Student: Which surface of the target, a Straboviridae polynucleotide kinase/phosphatase, does this 67-residue minibinder cover?

The target sequence is: MNLKQPSNKLRMITHMHSSNDQALSKSKVIFLDIDGVLNSQRSCFNDDLSTYCRFGYIGTNELARFHKLLEDTNAKVVLISSWANPRDKNRESEIAEVLNIEVYDTIASTGGGRQRGYHVMDYVNEHNLEHWVVIEDSIQHYVYEMDYHFVNVNGLIGLTHYDCELAKNILE

The starting binder is: MVREELKKMLLKYLDDLEERYDKGDKDDPSSDKESEELVKTLIYLLRNGIGDDDELIDIMKRILKAR

Modelled complex:
Amino acid sequence: MNLKQPSNKLRMITHMHSSNDQALSKSKVIFLDIDGVLNSQRSCFNDDLSTYCRFGYIGTNELARFHKLLEDTNAKVVLISSWANPRDKNRESEIAEVLNIEVYDTIASTGGGRQRGYHVMDYVNEHNLEHWVVIEDSIQHYVYEMDYHFVNVNGLIGLTHYDCELAKNILE
Amino acid sequence: MVREELKKMLLKYLDDLEERYDKGDKDDPSSDKESEELVKTLIYLLRNGIGDDDELIDIMKRILKAR
């Protein structure tokens, strides 16, 4: 190994030794994008279907479907959204509050395209995740290593009941 | 009047799309990139009150033809 990896591996090893990290590999994990998933072109277009916070619109129906998904699965949420920044835990807490969900972690959403997908796979591999799904509205974030762990939401309408059923099946 | 009718038509189109998705039909033509861009364009113009009525009607017609 070269010098570029030892500090990163040491930080990850130290982090993985917490009892919560070992439990994570057995937990159900949802990697969640927000724009185009928990809001949509439709919900932003029709004021009766959304509310607004400082990060953007929140689709009332999309969020209710996501709450039901969390209730059905007890999944932990890892944010992969431009609303969030992995270095800003106060912002993560504010997002959790406005969505009325628990957020377990945040990872980088930067780089666009396939970089977001590689950030997810790094997290999956570092935590040895067994039950996980990515919920995103853009297929450009898909990478081959995700296999069939990707629910492609249509950003025109946002998260549907069908998308939630797909996610539940993947998380099994 | 025209804009309100187009808004109703567009919301109906999107509701119909969701209904098809809830029935498990995700391989429909509305995932066409051109159709998606037309919908986004029409929403933008309607929300901001820009464009003339003939332009908006033409966009809606193209959305429906792509269906």
């Amino acid at each position: 190994m070269n010098l570029k990896q030892p500090s990163n591996k040491l930080r990850m090893i130290t982090h993985m030794h917490s009892s919560n990290d070992q439990a994570l590999s057995k937990s159900k994990v949802i990697f969640l994008d927000i724009d185009g998933v928990l809001n949509s072109q439709r919900s932003c277009f029709n004021d009766d279907l959304s509310t607004y916070c400082r990060f953007g619109y929140i689709g009332t129906n999309e969020l209710a479907r996501f709450h039901k998904l969390l209730e059905d699965t007890n999944a932990k949420v890892v944010l992969i959204s431009s609303w969030a920044n992995p270095r800003d835990k106060n912002r993560e807490s504010e997002i959790a509050e406005v969505l009325n969900i628990e957020v377990y972690d945040t990872i980088a959403s930067t780089g666009g395209g396939r970089q977001r997908g590689y950030h997810v796979m790094d997290y999956v591999n570092e935590h040895n995740l067994e039950h996980w799904v990515v919920i995103e509205d853009s297929i450009q974030h898909y990478v081959y290593e995700m296999d069939y762990h990707f629910v492609n939401v249509n950003g025109l309408i946002g998260l549907t009941h069908y998308d939630c059923e797909l996610a539940k099946n993947i998380l099994e | 009047m025209v804009r309100e009718e187009l808004k109703k038509m567009l919301l109906k189109y999107l509701d119909d799309l969701e209904e098809r998705y809830d029935k498990g039909d995700k391989d429909d033509p509305s995932s066409d990139k051109e159709s998606e861009e037309l919908v986004k364009t029409l929403i933008y113009l309607l929300r901001n009150g820009i464009g003339d009525d003939d332009e908006l009607i033409d966009i809606m017609k193209r959305i429906l033809k792509a269906r």

Tutor: Its first two helices cover the target's hydrophobic Phe45, Leu156 and Ile157, along with polar neighbours including Arg42, Arg65, Asn154 and Asp163. Every structure, gain and loss here is a computational estimate, not a measurement.

Student: The first design mutates binder Tyr21 to Gln, Asp32 to Arg and Glu34 to Tyr. Only Tyr21 has steady contacts, hydrogen-bonding to target Asn154 and resting against Ile157. Is it at least as good as the start?

Tutor: No, it is predicted to fall far short. No reliable binding arrangement emerges, so contacts cannot identify the mutation responsible.

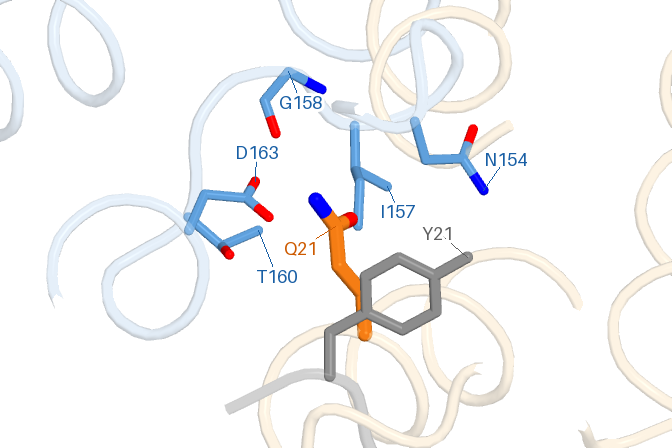
Tyr21 to Gln, overlaid on the earlier pose, with the old side chain gray, the new orange, and target residues including Asn154 and Ile157 blue. The close-ups each come from a single predicted structure, whose polar contacts are dashed; the text goes by what most predictions agree on, which may be fewer bonds.

Student: Is mutating that same Tyr21 to Asn, alone, worth pursuing?

Tutor: No, predicted binding is worse. Asn21 keeps target Ile157 and hydrogen-bonds to Thr160, but loses Asn154. It may be too short to replace what the ring provides.

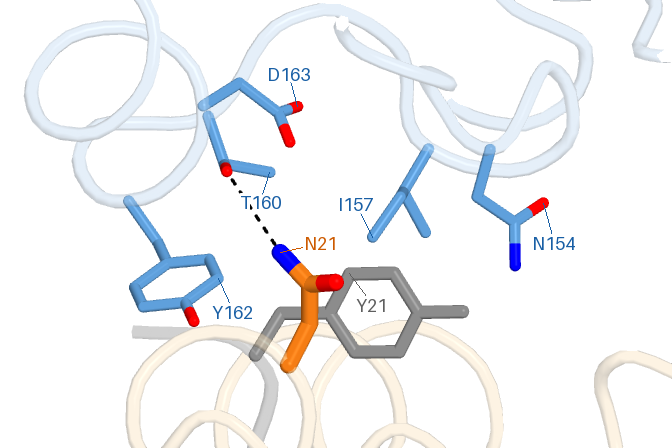
Tyr21 to Asn beside target Asn154, Ile157 and Thr160.

Student: Binder Leu14 touches target Arg42, Leu156 and Ile157, Leu17 touches target Ile157, and Gly24 grazes target Tyr162. Could Leu14 to Lys, Leu17 to Ser and Gly24 to Ala tighten the hold?

Tutor: No, the modelled hold is far looser, with no dependable placement. Putting charged and polar groups against a hydrophobic patch is a plausible cause, though no mutation is isolated.

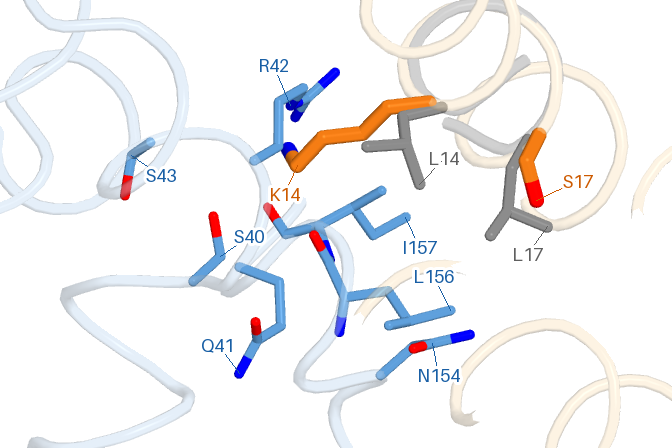
Leu14 to Lys and Leu17 to Ser, overlaid on the earlier pose near target Arg42, Leu156 and Ile157.

Student: Neither binder Tyr13 nor Asp32 steadily touches the target. Does Tyr13 to Trp with Asp32 to Arg at least match the start?

Tutor: No, the prediction is far below it. The binder finds no convincing position, which the original contacts do not explain.

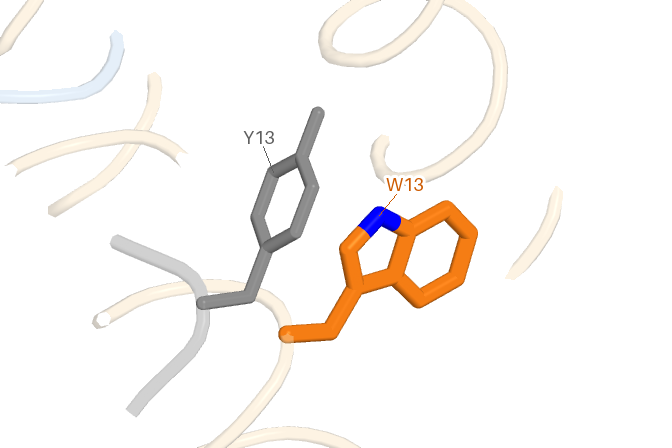
Tyr13 to Trp, overlaid on the earlier pose, with no target residue close enough to draw.

Student: On the binder's second helix, Glu36 and Val39 meet target Leu156, while Ile43 meets target Gln41 and Phe45. Is combining Glu36 to Val, Val39 to Tyr and Ile43 to Pro worthwhile?

Tutor: No, expected binding is much worse, and the placement is uncertain. Proline may disrupt the helix, and tyrosine may crowd the interface.

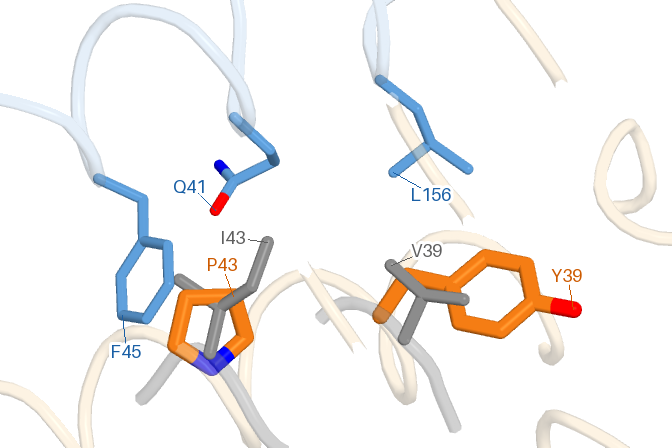
Ile43 to Pro and Val39 to Tyr near target Gln41, Phe45 and Leu156.

Student: Could Asp27 to Met, in the binder's loop, with Asp32 to Arg give a tighter hold? Neither aspartate has a steady target partner.

Tutor: Yes, the predicted hold is tighter, making this the best design so far. Arg32 hydrogen-bonds to target Asn152 and the backbones of Asp137 and Val153, and lies against Asn154, which binder Met27 only brushes. Arginine's reach and hydrogen-bond donors probably help, although the mutations come together. Its presence here casts suspicion on its companions in the earlier losses.

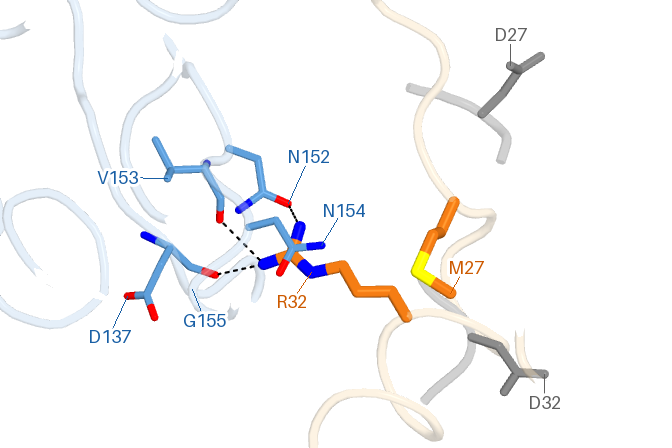
Asp32 to Arg and Asp27 to Met near target Asp137, Asn152, Val153 and Asn154.

Student: Building on that, take Leu17 to Trp, Tyr21 to Phe and Arg32 to Phe. Leu17 now touches target Leu156 and Ile157, while the other two supply the hydrogen bonds described. Does this clear the new bar?

Tutor: No, it is computed to fall well short. Trp17 keeps only target Ile157, and both phenylalanines touch target Asn154 without hydrogen bonding. Aromatic contact seems a poor substitute along this polar stretch.

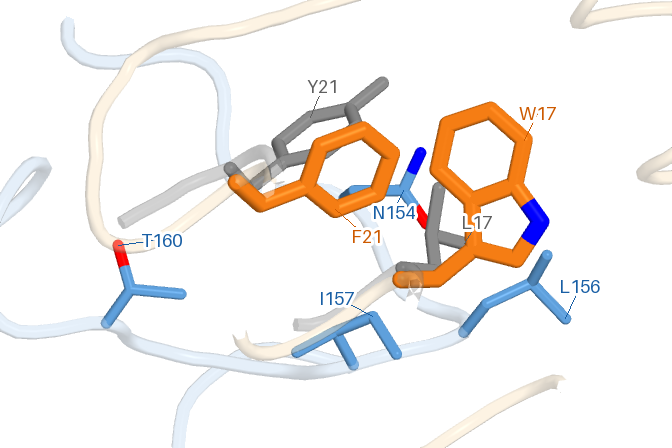
Tyr21 to Phe and Leu17 to Trp beside target Asn154, Leu156 and Ile157.

Student: Binder Lys7 touches target Phe45, Glu18 forms salt bridges with target Arg42 and Arg65, and Lys40 touches target Gln41. Are Lys7 to Arg, Glu18 to Pro and Lys40 to Arg worth pursuing together?

Tutor: No, modelled binding is far worse, with no trustworthy arrangement. Proline is the likeliest cause, since it removes the negative charge and could distort the first helix.

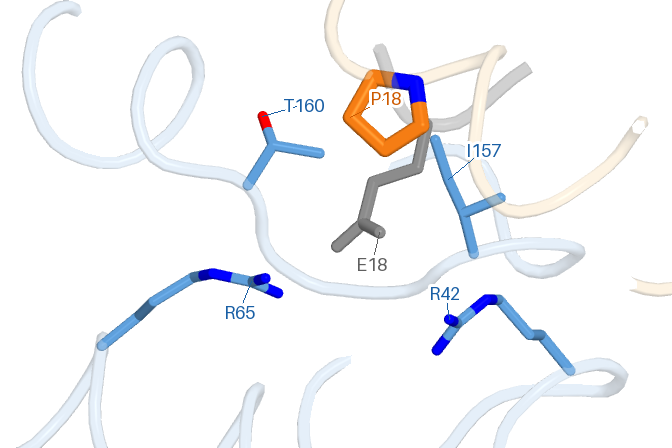
Glu18 to Pro near target Arg42 and Arg65.

Student: Binder Asp22 hydrogen-bonds to the target backbone at His161 and Tyr162. Binder Arg47 does so at Cys44 and also touches target Phe45. Could Asp22 to Lys with Arg47 to Tyr strengthen the grip?

Tutor: No, a much looser grip is predicted. Lys22 sits near the positive target Arg65, and Tyr47 has no steady partner. Repulsion and lost backbone bonds may both contribute.

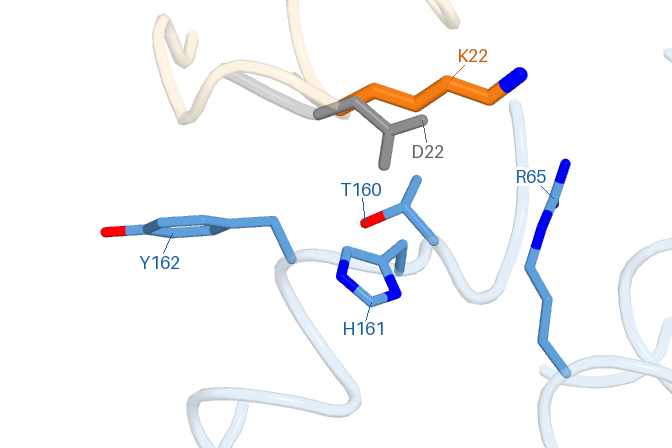
Asp22 to Lys near target Arg65, His161 and Tyr162.

Student: Binder Leu10 touches target Phe45, Lys26 meets target Tyr162 and Asp163, and Lys40 meets target Gln41. Does a design with Leu10 to Phe, Lys26 to Arg and Lys40 to Glu measure up?

Tutor: No, it falls short in the predictions. Phe10 keeps target Phe45 and Arg26 keeps the salt bridge to target Asp163, but the contacts with target Tyr162 and Gln41 from positions 26 and 40 disappear, perhaps explaining the decline.

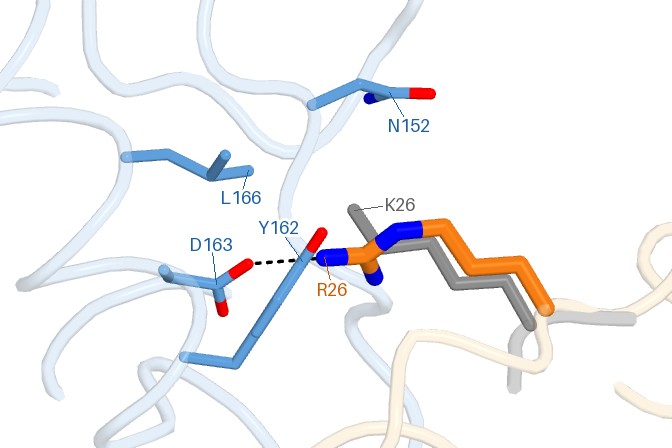
Lys26 to Arg beside target Tyr162 and Asp163.

Student: Is it worth combining Lys7 to Arg, Pro29 to Gln and Glu36 to Met? Lys7 rests on target Phe45, Glu36 on target Leu156, and Pro29 has no steady contact.

Tutor: Yes, predicted binding improves, and this becomes the best design so far. Arg7 keeps target Phe45, Gln29 reaches target Ile139, and Met36 spreads across target Gln41, Gly155 and Leu156. Methionine plausibly suits that leucine better than a carboxylate does, but the credit cannot be divided.

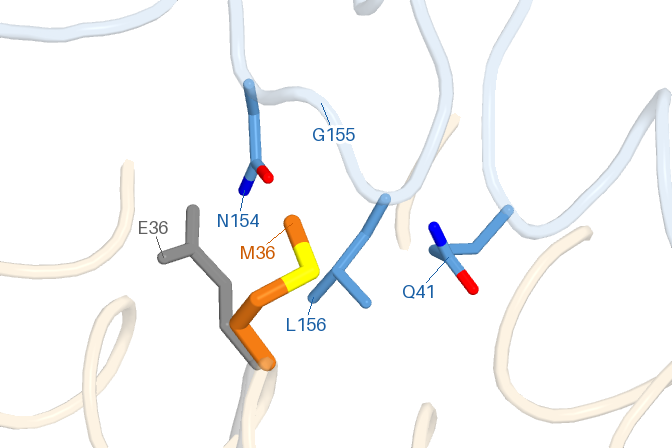
Glu36 to Met beside target Gln41, Gly155 and Leu156.

Student: From there, could Lys26 to Glu, Arg32 to Glu and Ile43 to Thr tighten the hold? Lys26 touches target Tyr162, Arg32 retains its hydrogen bonds, and Ile43 covers target Gln41 and Phe45.

Tutor: No, the computed hold is far looser, without a settled placement. Glutamate cannot donate arginine's hydrogen bonds, nearby target aspartates may repel the new charges, and threonine offers less hydrophobic surface.

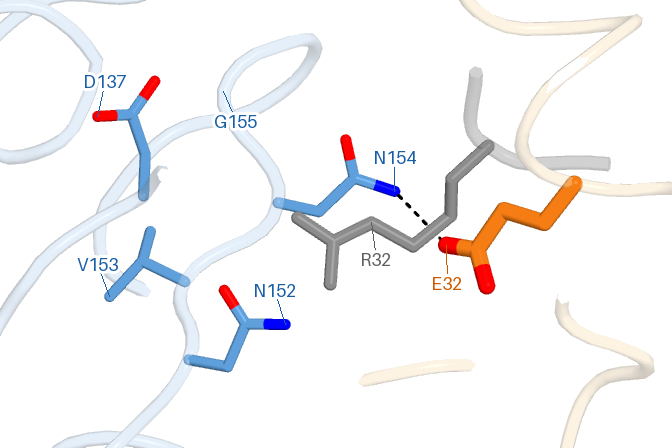
Arg32 to Glu near target Asp137, Asn152 and Val153.

Student: Binder Arg7 lies against target Phe45. Does Arg7 to Phe alone at least equal the best design so far?

Tutor: No, it is predicted to fall far below, with no reliable pose to explain why. This position may prefer a flexible, positive side chain, such as lysine or arginine, to a rigid ring.

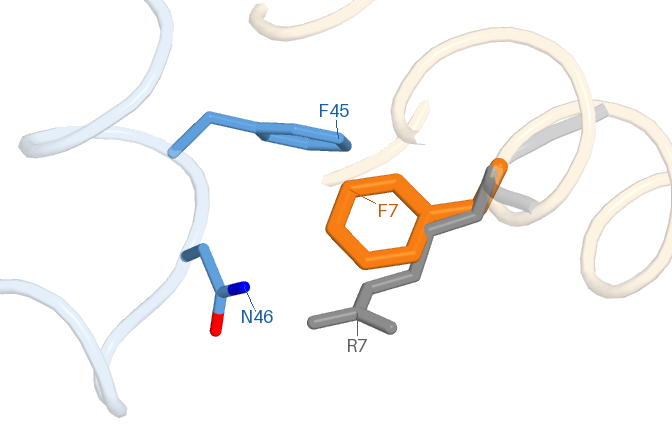
Arg7 to Phe, overlaid on the earlier pose near target Phe45 and Asn46.

Student: Binder Tyr21 still contacts target Asn154 and Ile157. Is Tyr21 to Gln worth pursuing by itself?

Tutor: Yes, it is expected to bind better and is carried forward. Gln21 switches partners, hydrogen-bonding to target Thr160 and Asp163 and lying against Tyr162. Being longer than asparagine may let it reach both bonding partners. The first design also contains this mutation, so a losing combination can conceal a useful change.

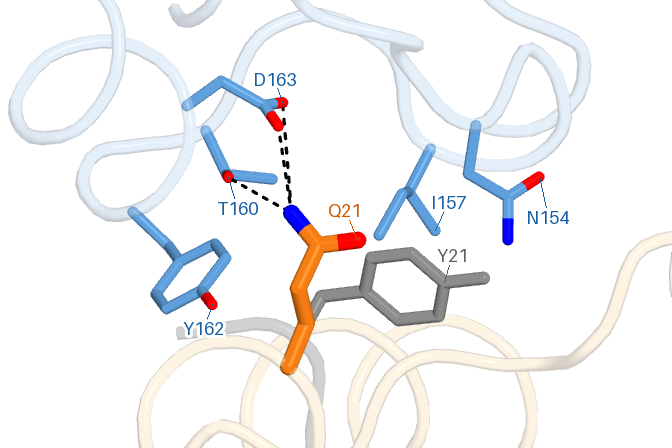
Tyr21 to Gln beside target Thr160, Tyr162 and Asp163.

Student: Binder Tyr13 grazes target Leu156, while Glu18 pairs with target Arg42 and Arg65 and touches Thr160. Could Tyr13 to Ala with Glu18 to Gln improve the hold?

Tutor: No, the modelled hold loosens. Ala13 has no steady contact, and Gln18 touches target Ile157 but loses both salt bridges. The missing charge probably matters, though alanine may contribute.

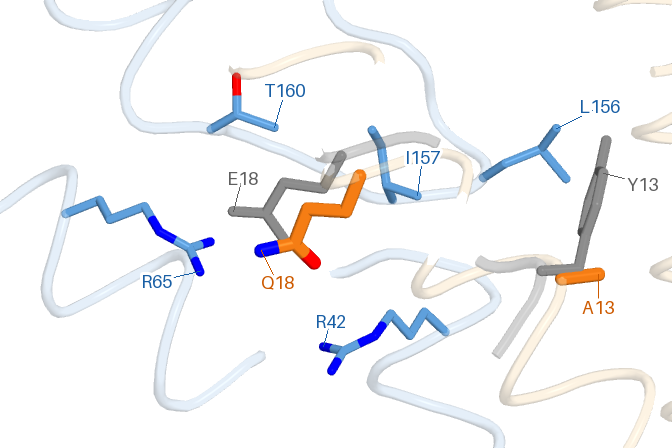
Glu18 to Gln and Tyr13 to Ala near target Arg42, Arg65, Leu156 and Ile157.

Student: Binder Leu10 meets target Phe45, Leu14 meets target Arg42, Leu156 and Ile157, and Met36 meets target Gln41, Gly155 and Leu156. Do Leu10 to Met, Leu14 to Ile and Met36 to Asp together clear the bar?

Tutor: No, predicted binding falls far short, and the arrangement is unresolved. Aspartate would put charge beside a hydrophobic patch, while the other mutations may disturb the fit.

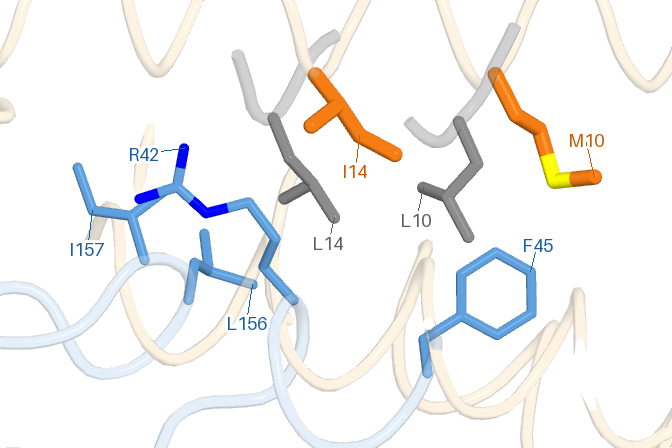
Leu14 to Ile and Leu10 to Met, overlaid on the earlier pose near target Arg42, Phe45, Leu156 and Ile157.

Student: Which design is best overall?

Tutor: The one combining Lys7 to Arg, Tyr21 to Gln, Asp27 to Met, Pro29 to Gln, Asp32 to Arg and Glu36 to Met. It is predicted to bind far better than the start, with a confidently modelled interface.

Its sequence is: MVREELRKMLLKYLDDLEERQDKGDKMDQSSRKESMELVKTLIYLLRNGIGDDDELIDIMKRILKAR

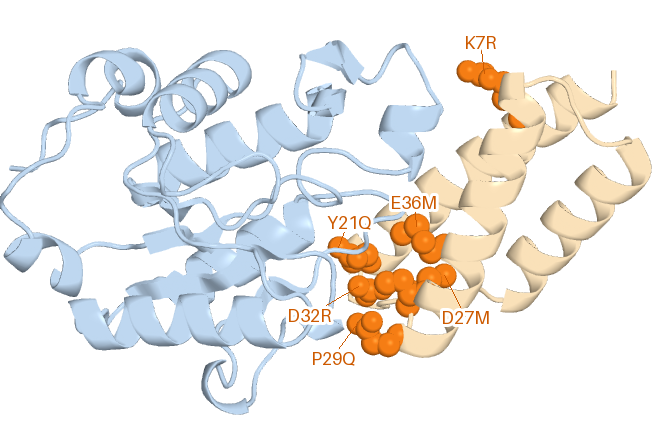
The final complex, with the target pale blue, the binder pale orange and side chains differing from the start as orange spheres.

Student: What does this target want from a binder?

Tutor: The predictions favor a hydrophobic centre. Binder Leu10, Leu11, Ile43 and Leu46 gather around target Phe45, joined by a flexible, positive residue at 7. Binder Leu14, Leu17, Met36 and Val39 cover the patch formed by target Leu156 and Ile157.

Around it, they favor matched polar groups: acids at binder positions 15 and 18 for the target's arginines, glutamine at 21 for target Thr160 and Asp163, and arginines at 32 and 47 for the target backbone.

They disfavor phenylalanine at binder position 7 and asparagine at 21. Less certainly, because those mutations come in groups, they argue against prolines at 18 and 43, added charge against the hydrophobic patch, a positive residue at 22, and removing Glu18's charge or Arg32's hydrogen-bond donors.